# Shaping a nanobody against a PucR helix-turn-helix protein

Our target is a PucR C-terminal helix-turn-helix domain-containing protein from Actinomycetes.

Target sequence: MAAQDERRDAQLLATLRAWLGSGFSVAQTAKALTVHVNTVGQRLARIEKLTARDLRLANTRLDLQLALHVWDILQVQTP

Starting nanobody: DVQLVESGGGLVQPGGSLRLSCAASESLSSIFLMAWYRQGPGEQRELVAVILSSGTAKYADSVKGRFTISRDNAKNMVYLLMSNLRPEDTAVYYCNRVDLDPWGQGTQVTVSS

Backbone model:
């Protein structure tokens, strides 16, 4: 449970980071992560479900960038 | 504005345990990340633990293995279970979703023999 959830969350976070960094481009995100665009779309839909936020809104995008910054302050210890 | 109310602090002996609670005025399901911070006397506020909406968490090295952050989205609650407490854990503890919110009053934890 915990190890599987951490792996899923790491994939969601990597996808979110790449998507925000590419100017919200699904195609560039898919290229950066070496996954299909459908996989990027599924992961972004999961993030929308988990947050109940619309990723098209600028304040949502800003909030998620700030959340990633807070998350990154604590170094991830590789299991 | 989101209002966050911390509670559960107190005086404990070294090695003791406490569970802190953070009640949110808005639904936590719309908040991707929640965090606990602490500030000791004369110190800067420091990040202690973070938790994602999925339940995945990270911890500062100083508390890893001793503290557990959790959230209950149905109850709009975030918790910090503190075990094996040490005098250096003495601080006012705060919860916050991101540095965009005003800080609450916090809850005092004092670890003293």
């Amino acid at each position: 449970m915990a190890a599987q959830d951490e792996r899923r969350d790491a994939q969601l976070l990597a996808t979110l980071r790449a998507w925000l960094g590419s100017g919200f481009s699904v195609a560039q995100t898919a290229k950066a992560l070496t996954v299909h665009v459908n996989t990027v779309g599924q992961r972004l839909a999961r993030i929308e479900k988990l947050t109940a936020r619309d990723l098209r809104l600028a304040n949502t995008r800003l909030d998620l960038q700030l959340a990633l910054h807070v998350w990154d302050i604590l170094q991830v210890q590789t299991p | 504005d989101v209002q966050l109310v911390e509670s559960g602090g107190g005086l404990v002996q070294p090695g003791g345990s406490l569970r802190l609670s953070c009640a949110a005025s808005e639904s936590l399901s719309s908040i991707f990340l929640m965090a606990w911070y602490r500030q000791g006397p004369g110190e800067q506020r420091e990040l202690v633990a973070v938790i994602l909406s999925s339940g995945t968490a990270k911890y500062a090295d100083s508390v890893k293995g001793r503290f557990t952050i959790s959230r209950d989205n149905a109850k709009n609650m975030v918790y910090l279970l503190m075990s094996n407490l040490r005098p250096e854990d003495t601080a006012v503890y705060y919860c916050n979703r991101v540095d965009l919110d005003p800080w609450g009053q916090g809850t005092q934890v004092t670890v003293s023999s």

Every structure and binding outcome here is a computed prediction, untested by experiment.

## CDR1 and CDR2 against the helices

We begin with F32→S in the nanobody's CDR1, numbering sequentially along each chain. The F32 ring rests against the target's L13, T51, L64 and A67. The mutant is predicted to be a worse binder than its parent, the best design so far. It has no reliable pose, probably because a small polar serine cannot cover this largely hydrophobic patch.

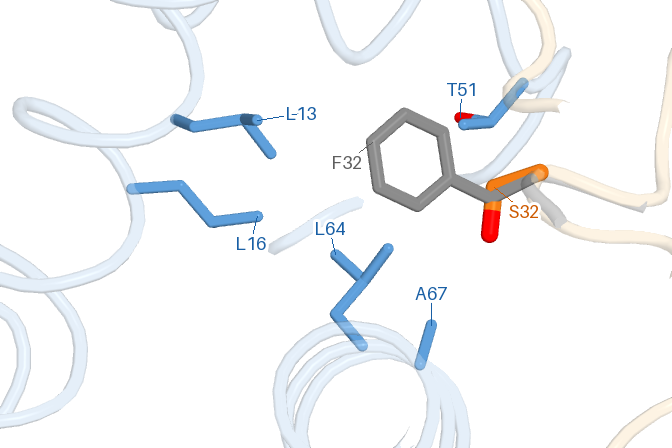
F32→S laid onto the parent's pose near target L13, T51 and L64, with the old side chain gray, the new one orange and target residues blue. Throughout, dashed lines are the polar contacts of just the one model drawn; some don't hold up in repeat predictions, and the text doesn't count them.

Next we pair F32→D, at that same patch, with Y59→V, whose tyrosine only grazes target L74. This variant is a weaker binder in the model, with no settled placement. Burying a charge among leucines is a plausible cost, though we cannot separate the two mutations.

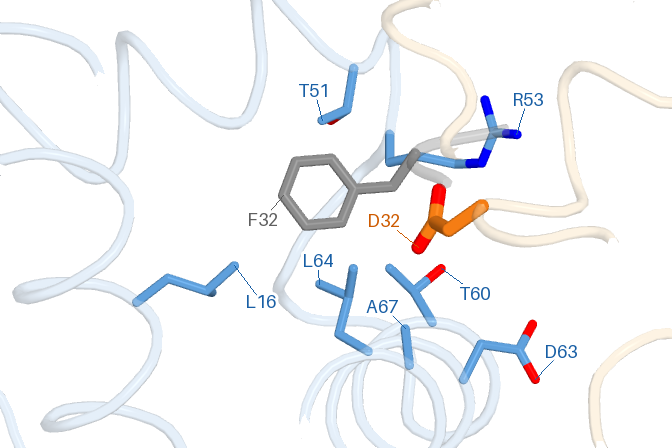
F32→D near target T51, D63, L64 and A67.

Now take L52→I in CDR2, where leucine touches the target's D9, L13 and W71. This mutation greatly improves predicted binding and gives us a new parent. I52 keeps D9 and W71 but leaves L13, while the neighboring S53 settles against target L50. Branching closer to the backbone may seat the loop better, although the contacts hardly explain so large a gain.

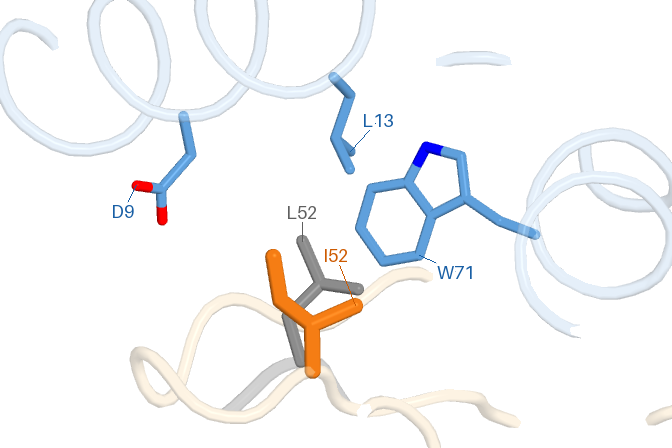
L52→I beside target D9, L13 and W71.

Back in CDR1, we combine S30→N and F32→N. S30 lies against target R53, and F32 against target L13, T51 and L64. The mutant is predicted to be a far worse binder, and its pose is uncertain. Losing the ring is the natural suspect, but N30 may contribute.

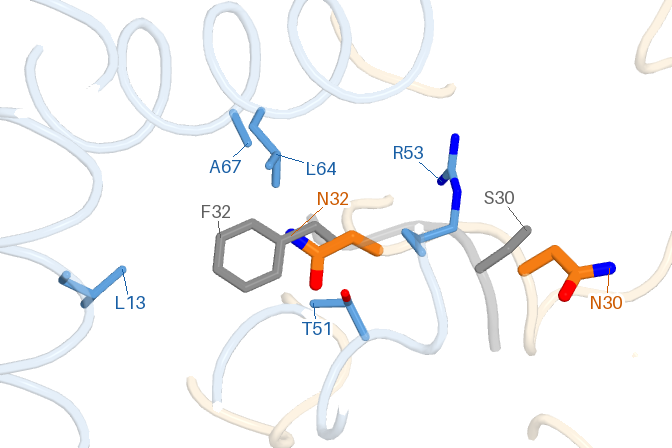
S30→N and F32→N near target L13, T51, R53 and L64.

What about S54→R? This CDR2 serine hydrogen-bonds to target D9 and leans on target L50. The computed result is a much weaker binder with no dependable pose. You might expect arginine to pair with aspartate, but the site may only have room for a short hydrogen-bond donor.

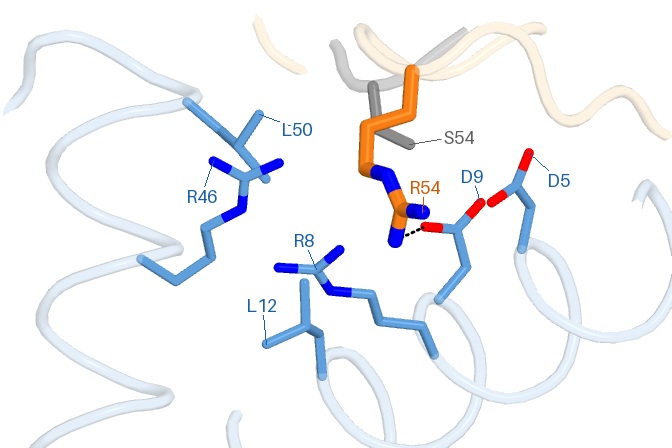
S54→R among target R8, D9, R46 and L50.

## The rim and the patch around target W71

Consider S29→A with R97→Y. S29 skims the target's L50 and T51, while R97, in CDR3, forms a salt bridge with target D63 but sits near the like-charged R53. Together they have essentially no effect on predicted binding, so the parent stays. A29 skims the same residues, and Y97 brushes target V70. Perhaps the lost attraction and the relieved repulsion cancel.

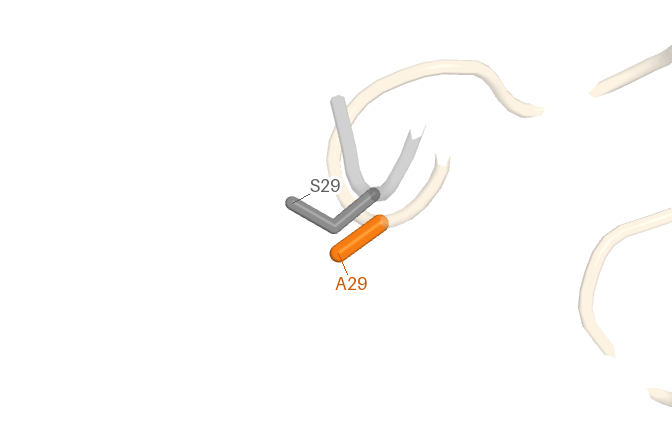
S29→A, with no target residue close enough to draw.

V50→P changes a CDR2 valine that rests on the target's W71 and L74. The mutant is modelled as about as good a binder as the parent, and we keep valine. Proline holds both contacts, and binder T56 now meets W71. A compact nonpolar ring seems able to do valine's job.

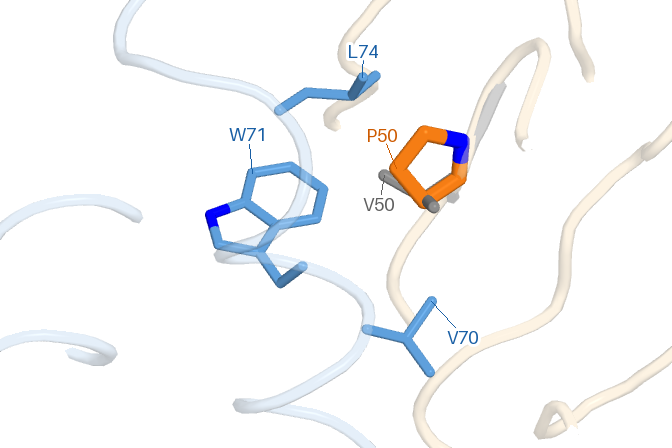
V50→P facing target V70, W71 and L74.

With S29→R, we lengthen the serine that just reaches target L50 and T51. This variant is a stronger predicted binder and becomes the parent. Arginine hydrogen-bonds to the target backbone at K49 and L50 and lies along T51 and A52, while binder I52 regains target L13. The extra reach probably helps.

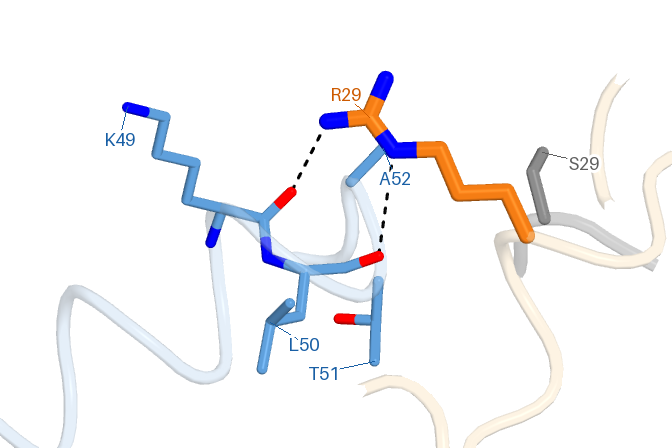
S29→R beside target K49, L50, T51 and A52.

Now we combine S30→F and V98→T. S30 touches target R53 and makes a backbone hydrogen bond with it, while V98 contacts target L66. The pair improves modelled binding, and both carry forward. F30 covers target A52 and R53, T98 reaches target V70 as well as L66, and binder S54 picks up target L50, although R29 loses its hydrogen bonds. Broader packing may outweigh that loss, but neither mutation can claim the credit alone.

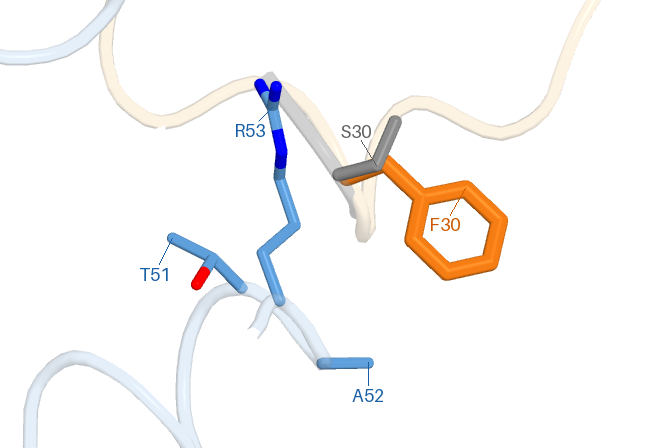
S30→F beside target T51, A52 and R53.

The next mutant carries R29→N and V50→L. Here R29 rests on target A52, and V50 on target W71 and L74. It is predicted to be a far worse binder. N29 only grazes target L50, T51 and A52, the new leucine adds target V70, and binder I52 loses target L13. The bulkier leucine may push CDR2 out of place, though asparagine could share the blame.

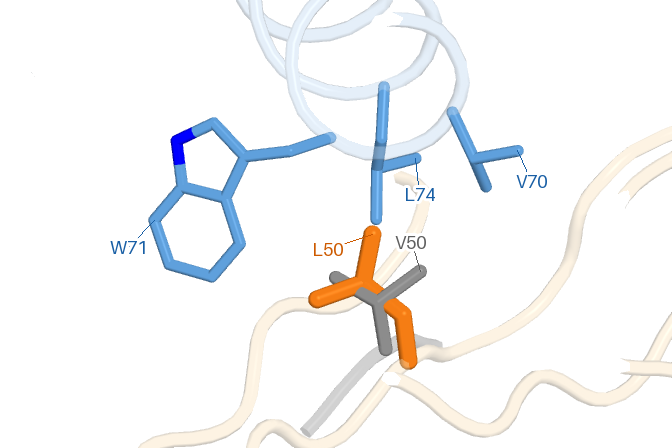
V50→L facing target V70, W71 and L74.

## Polar contacts around the loops

T56→S and R97→K come together. T56 touches and hydrogen-bonds to target D9, while R97 by now merely brushes target V70. This variant is a stronger binder in the model and is our new parent. S56 keeps both interactions with D9, K97 has no lasting contact, and binder D99 gains a hydrogen bond to target H69 and contact with V70. CDR3 may be sitting better, though either mutation could be responsible.

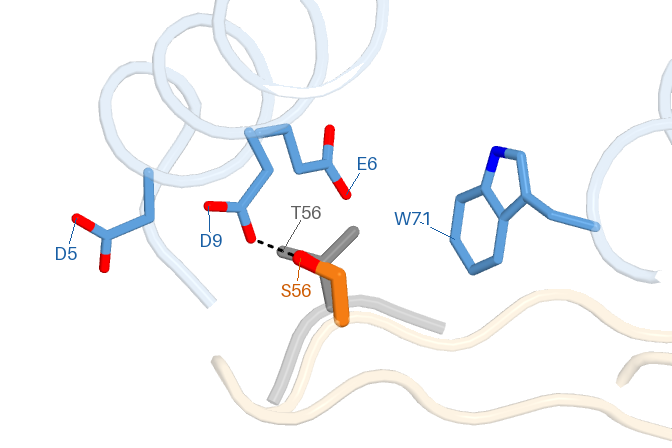
T56→S near target D5, E6, D9 and W71.

Then comes R29→T. In this parent, the arginine only skims target L50, T51 and A52. The mutation leaves predicted binding about the same and is not kept. Threonine makes the same glancing contacts, suggesting that arginine's length matters little by now.

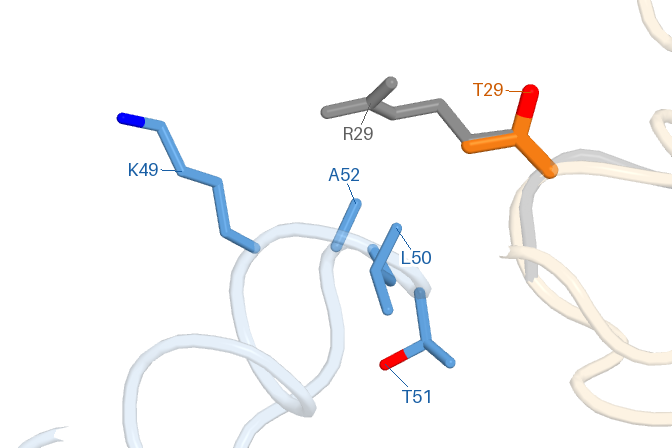
R29→T beside target L50, T51 and A52.

K58→V replaces a CDR2 lysine that lies along target W71 and L74 and hydrogen-bonds to the W71 backbone. The mutant is computed to be a far worse binder and cannot be placed reliably. Valine presumably lacks the reach, and its side chain cannot supply that bond.

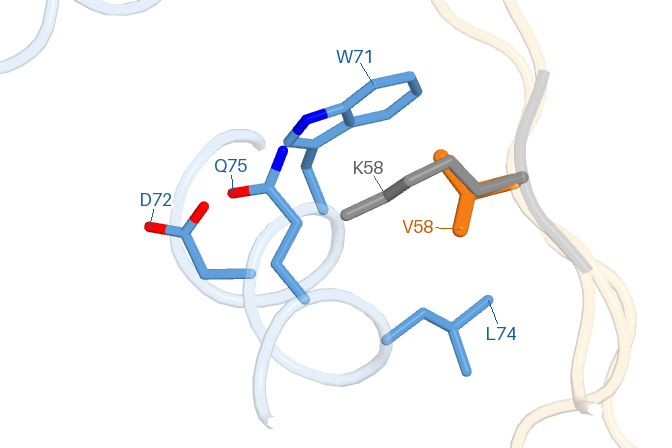
K58→V laid onto the parent's pose near target W71 and L74.

R29→Q returns us to the arginine at the edge of target L50, T51 and A52. We get a roughly equally effective predicted binder, and arginine stays. Glutamine touches those residues just as lightly, which fits a peripheral position.

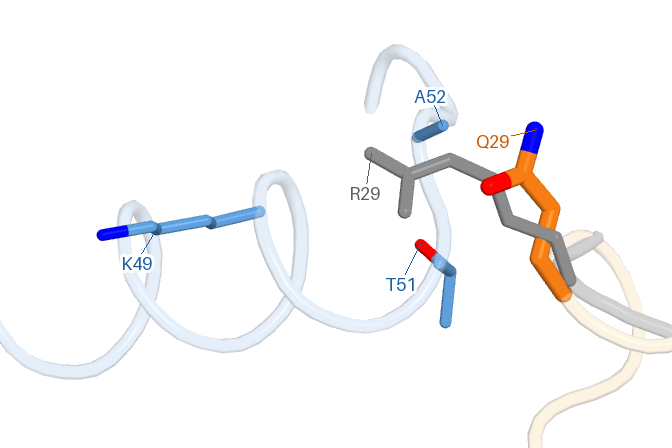
R29→Q beside target K49, T51 and A52.

## The hydrophobic faces at target L13 and L74

Now take F32→I with K58→L. F32 sits against target L13, T51 and L64, while K58 spans target W71 and L74 and bonds to the backbone. The pair severely impairs predicted binding, leaving no trustworthy pose. Hydrophobicity alone apparently cannot replace the ring, the lysine, or both.

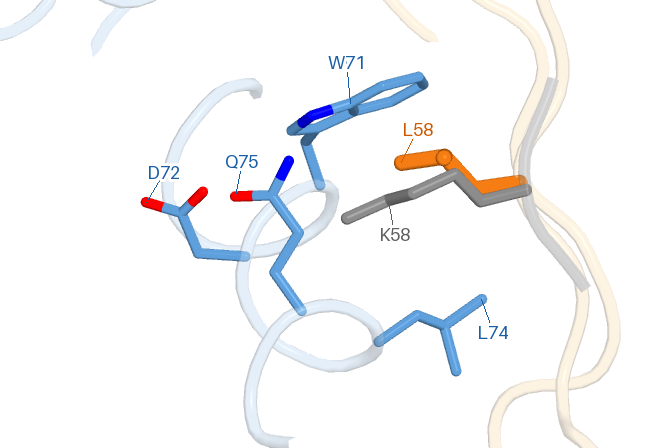
K58→L laid onto the parent's pose near target W71 and L74.

F32→Y adds a hydroxyl to the ring that meets target L13, T51 and L64. The mutant is predicted to be a far worse binder than the parent. Tyrosine touches the same residues, so the contacts do not explain the drop. Its hydroxyl may be crowded, or buried without a partner.

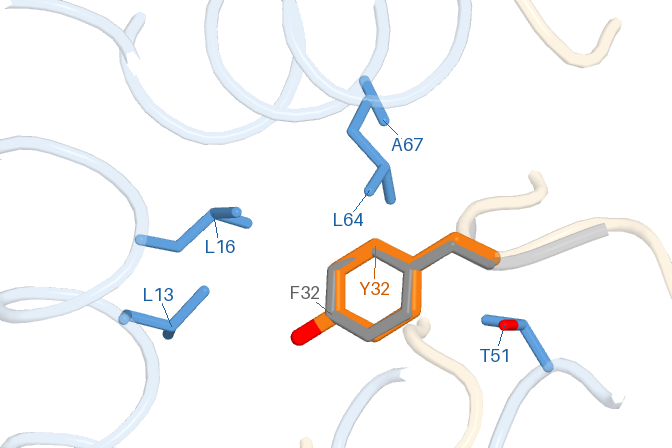
F32→Y among target L13, T51, L64 and A67.

## The whole interface

The best design carries S29→R, S30→F, L52→I, T56→S, R97→K and V98→T. It has a confidently modelled interface and is predicted to bind far better than the starting nanobody.

Final sequence: DVQLVESGGGLVQPGGSLRLSCAASESLRFIFLMAWYRQGPGEQRELVAVIISSGSAKYADSVKGRFTISRDNAKNMVYLLMSNLRPEDTAVYYCNKTDLDPWGQGTQVTVSS

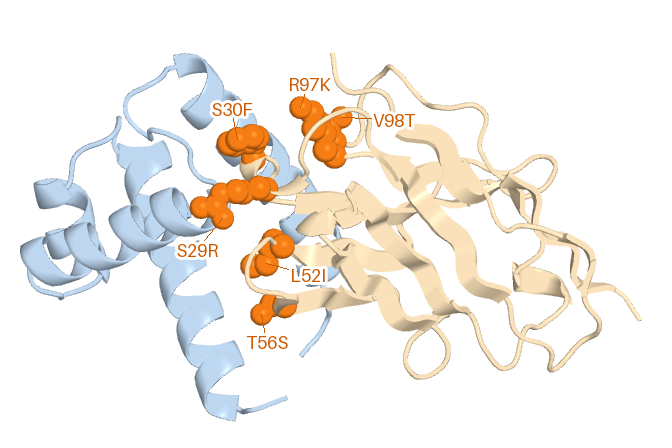
The final complex, with the target pale blue, the binder pale orange and side chains that differ from the start as orange spheres.

So what does this target want? The predictions favor a closely fitted hydrophobic center. That means phenylalanine at binder position 32 against target L13, T51 and L64, isoleucine at 52 against target L13 and W71, and a compact valine or proline at 50. Binder L33 and L47, never varied, cover the helix around target V70.

Around that center, they favor lysine at 58 reaching the target's W71 backbone, and small hydroxyl side chains at 54 and 56 for target D9. Binder F30 covers target A52 and R53, while T98 and D99 engage target L66, H69 and V70, although the support for these comes from paired mutations. Position 29 accepts arginine, threonine or glutamine.

The predictions argue against replacing F32, even with tyrosine, against shorter nonpolar residues at 58, against arginine at 54, and against combining leucine at 50 with asparagine at 29.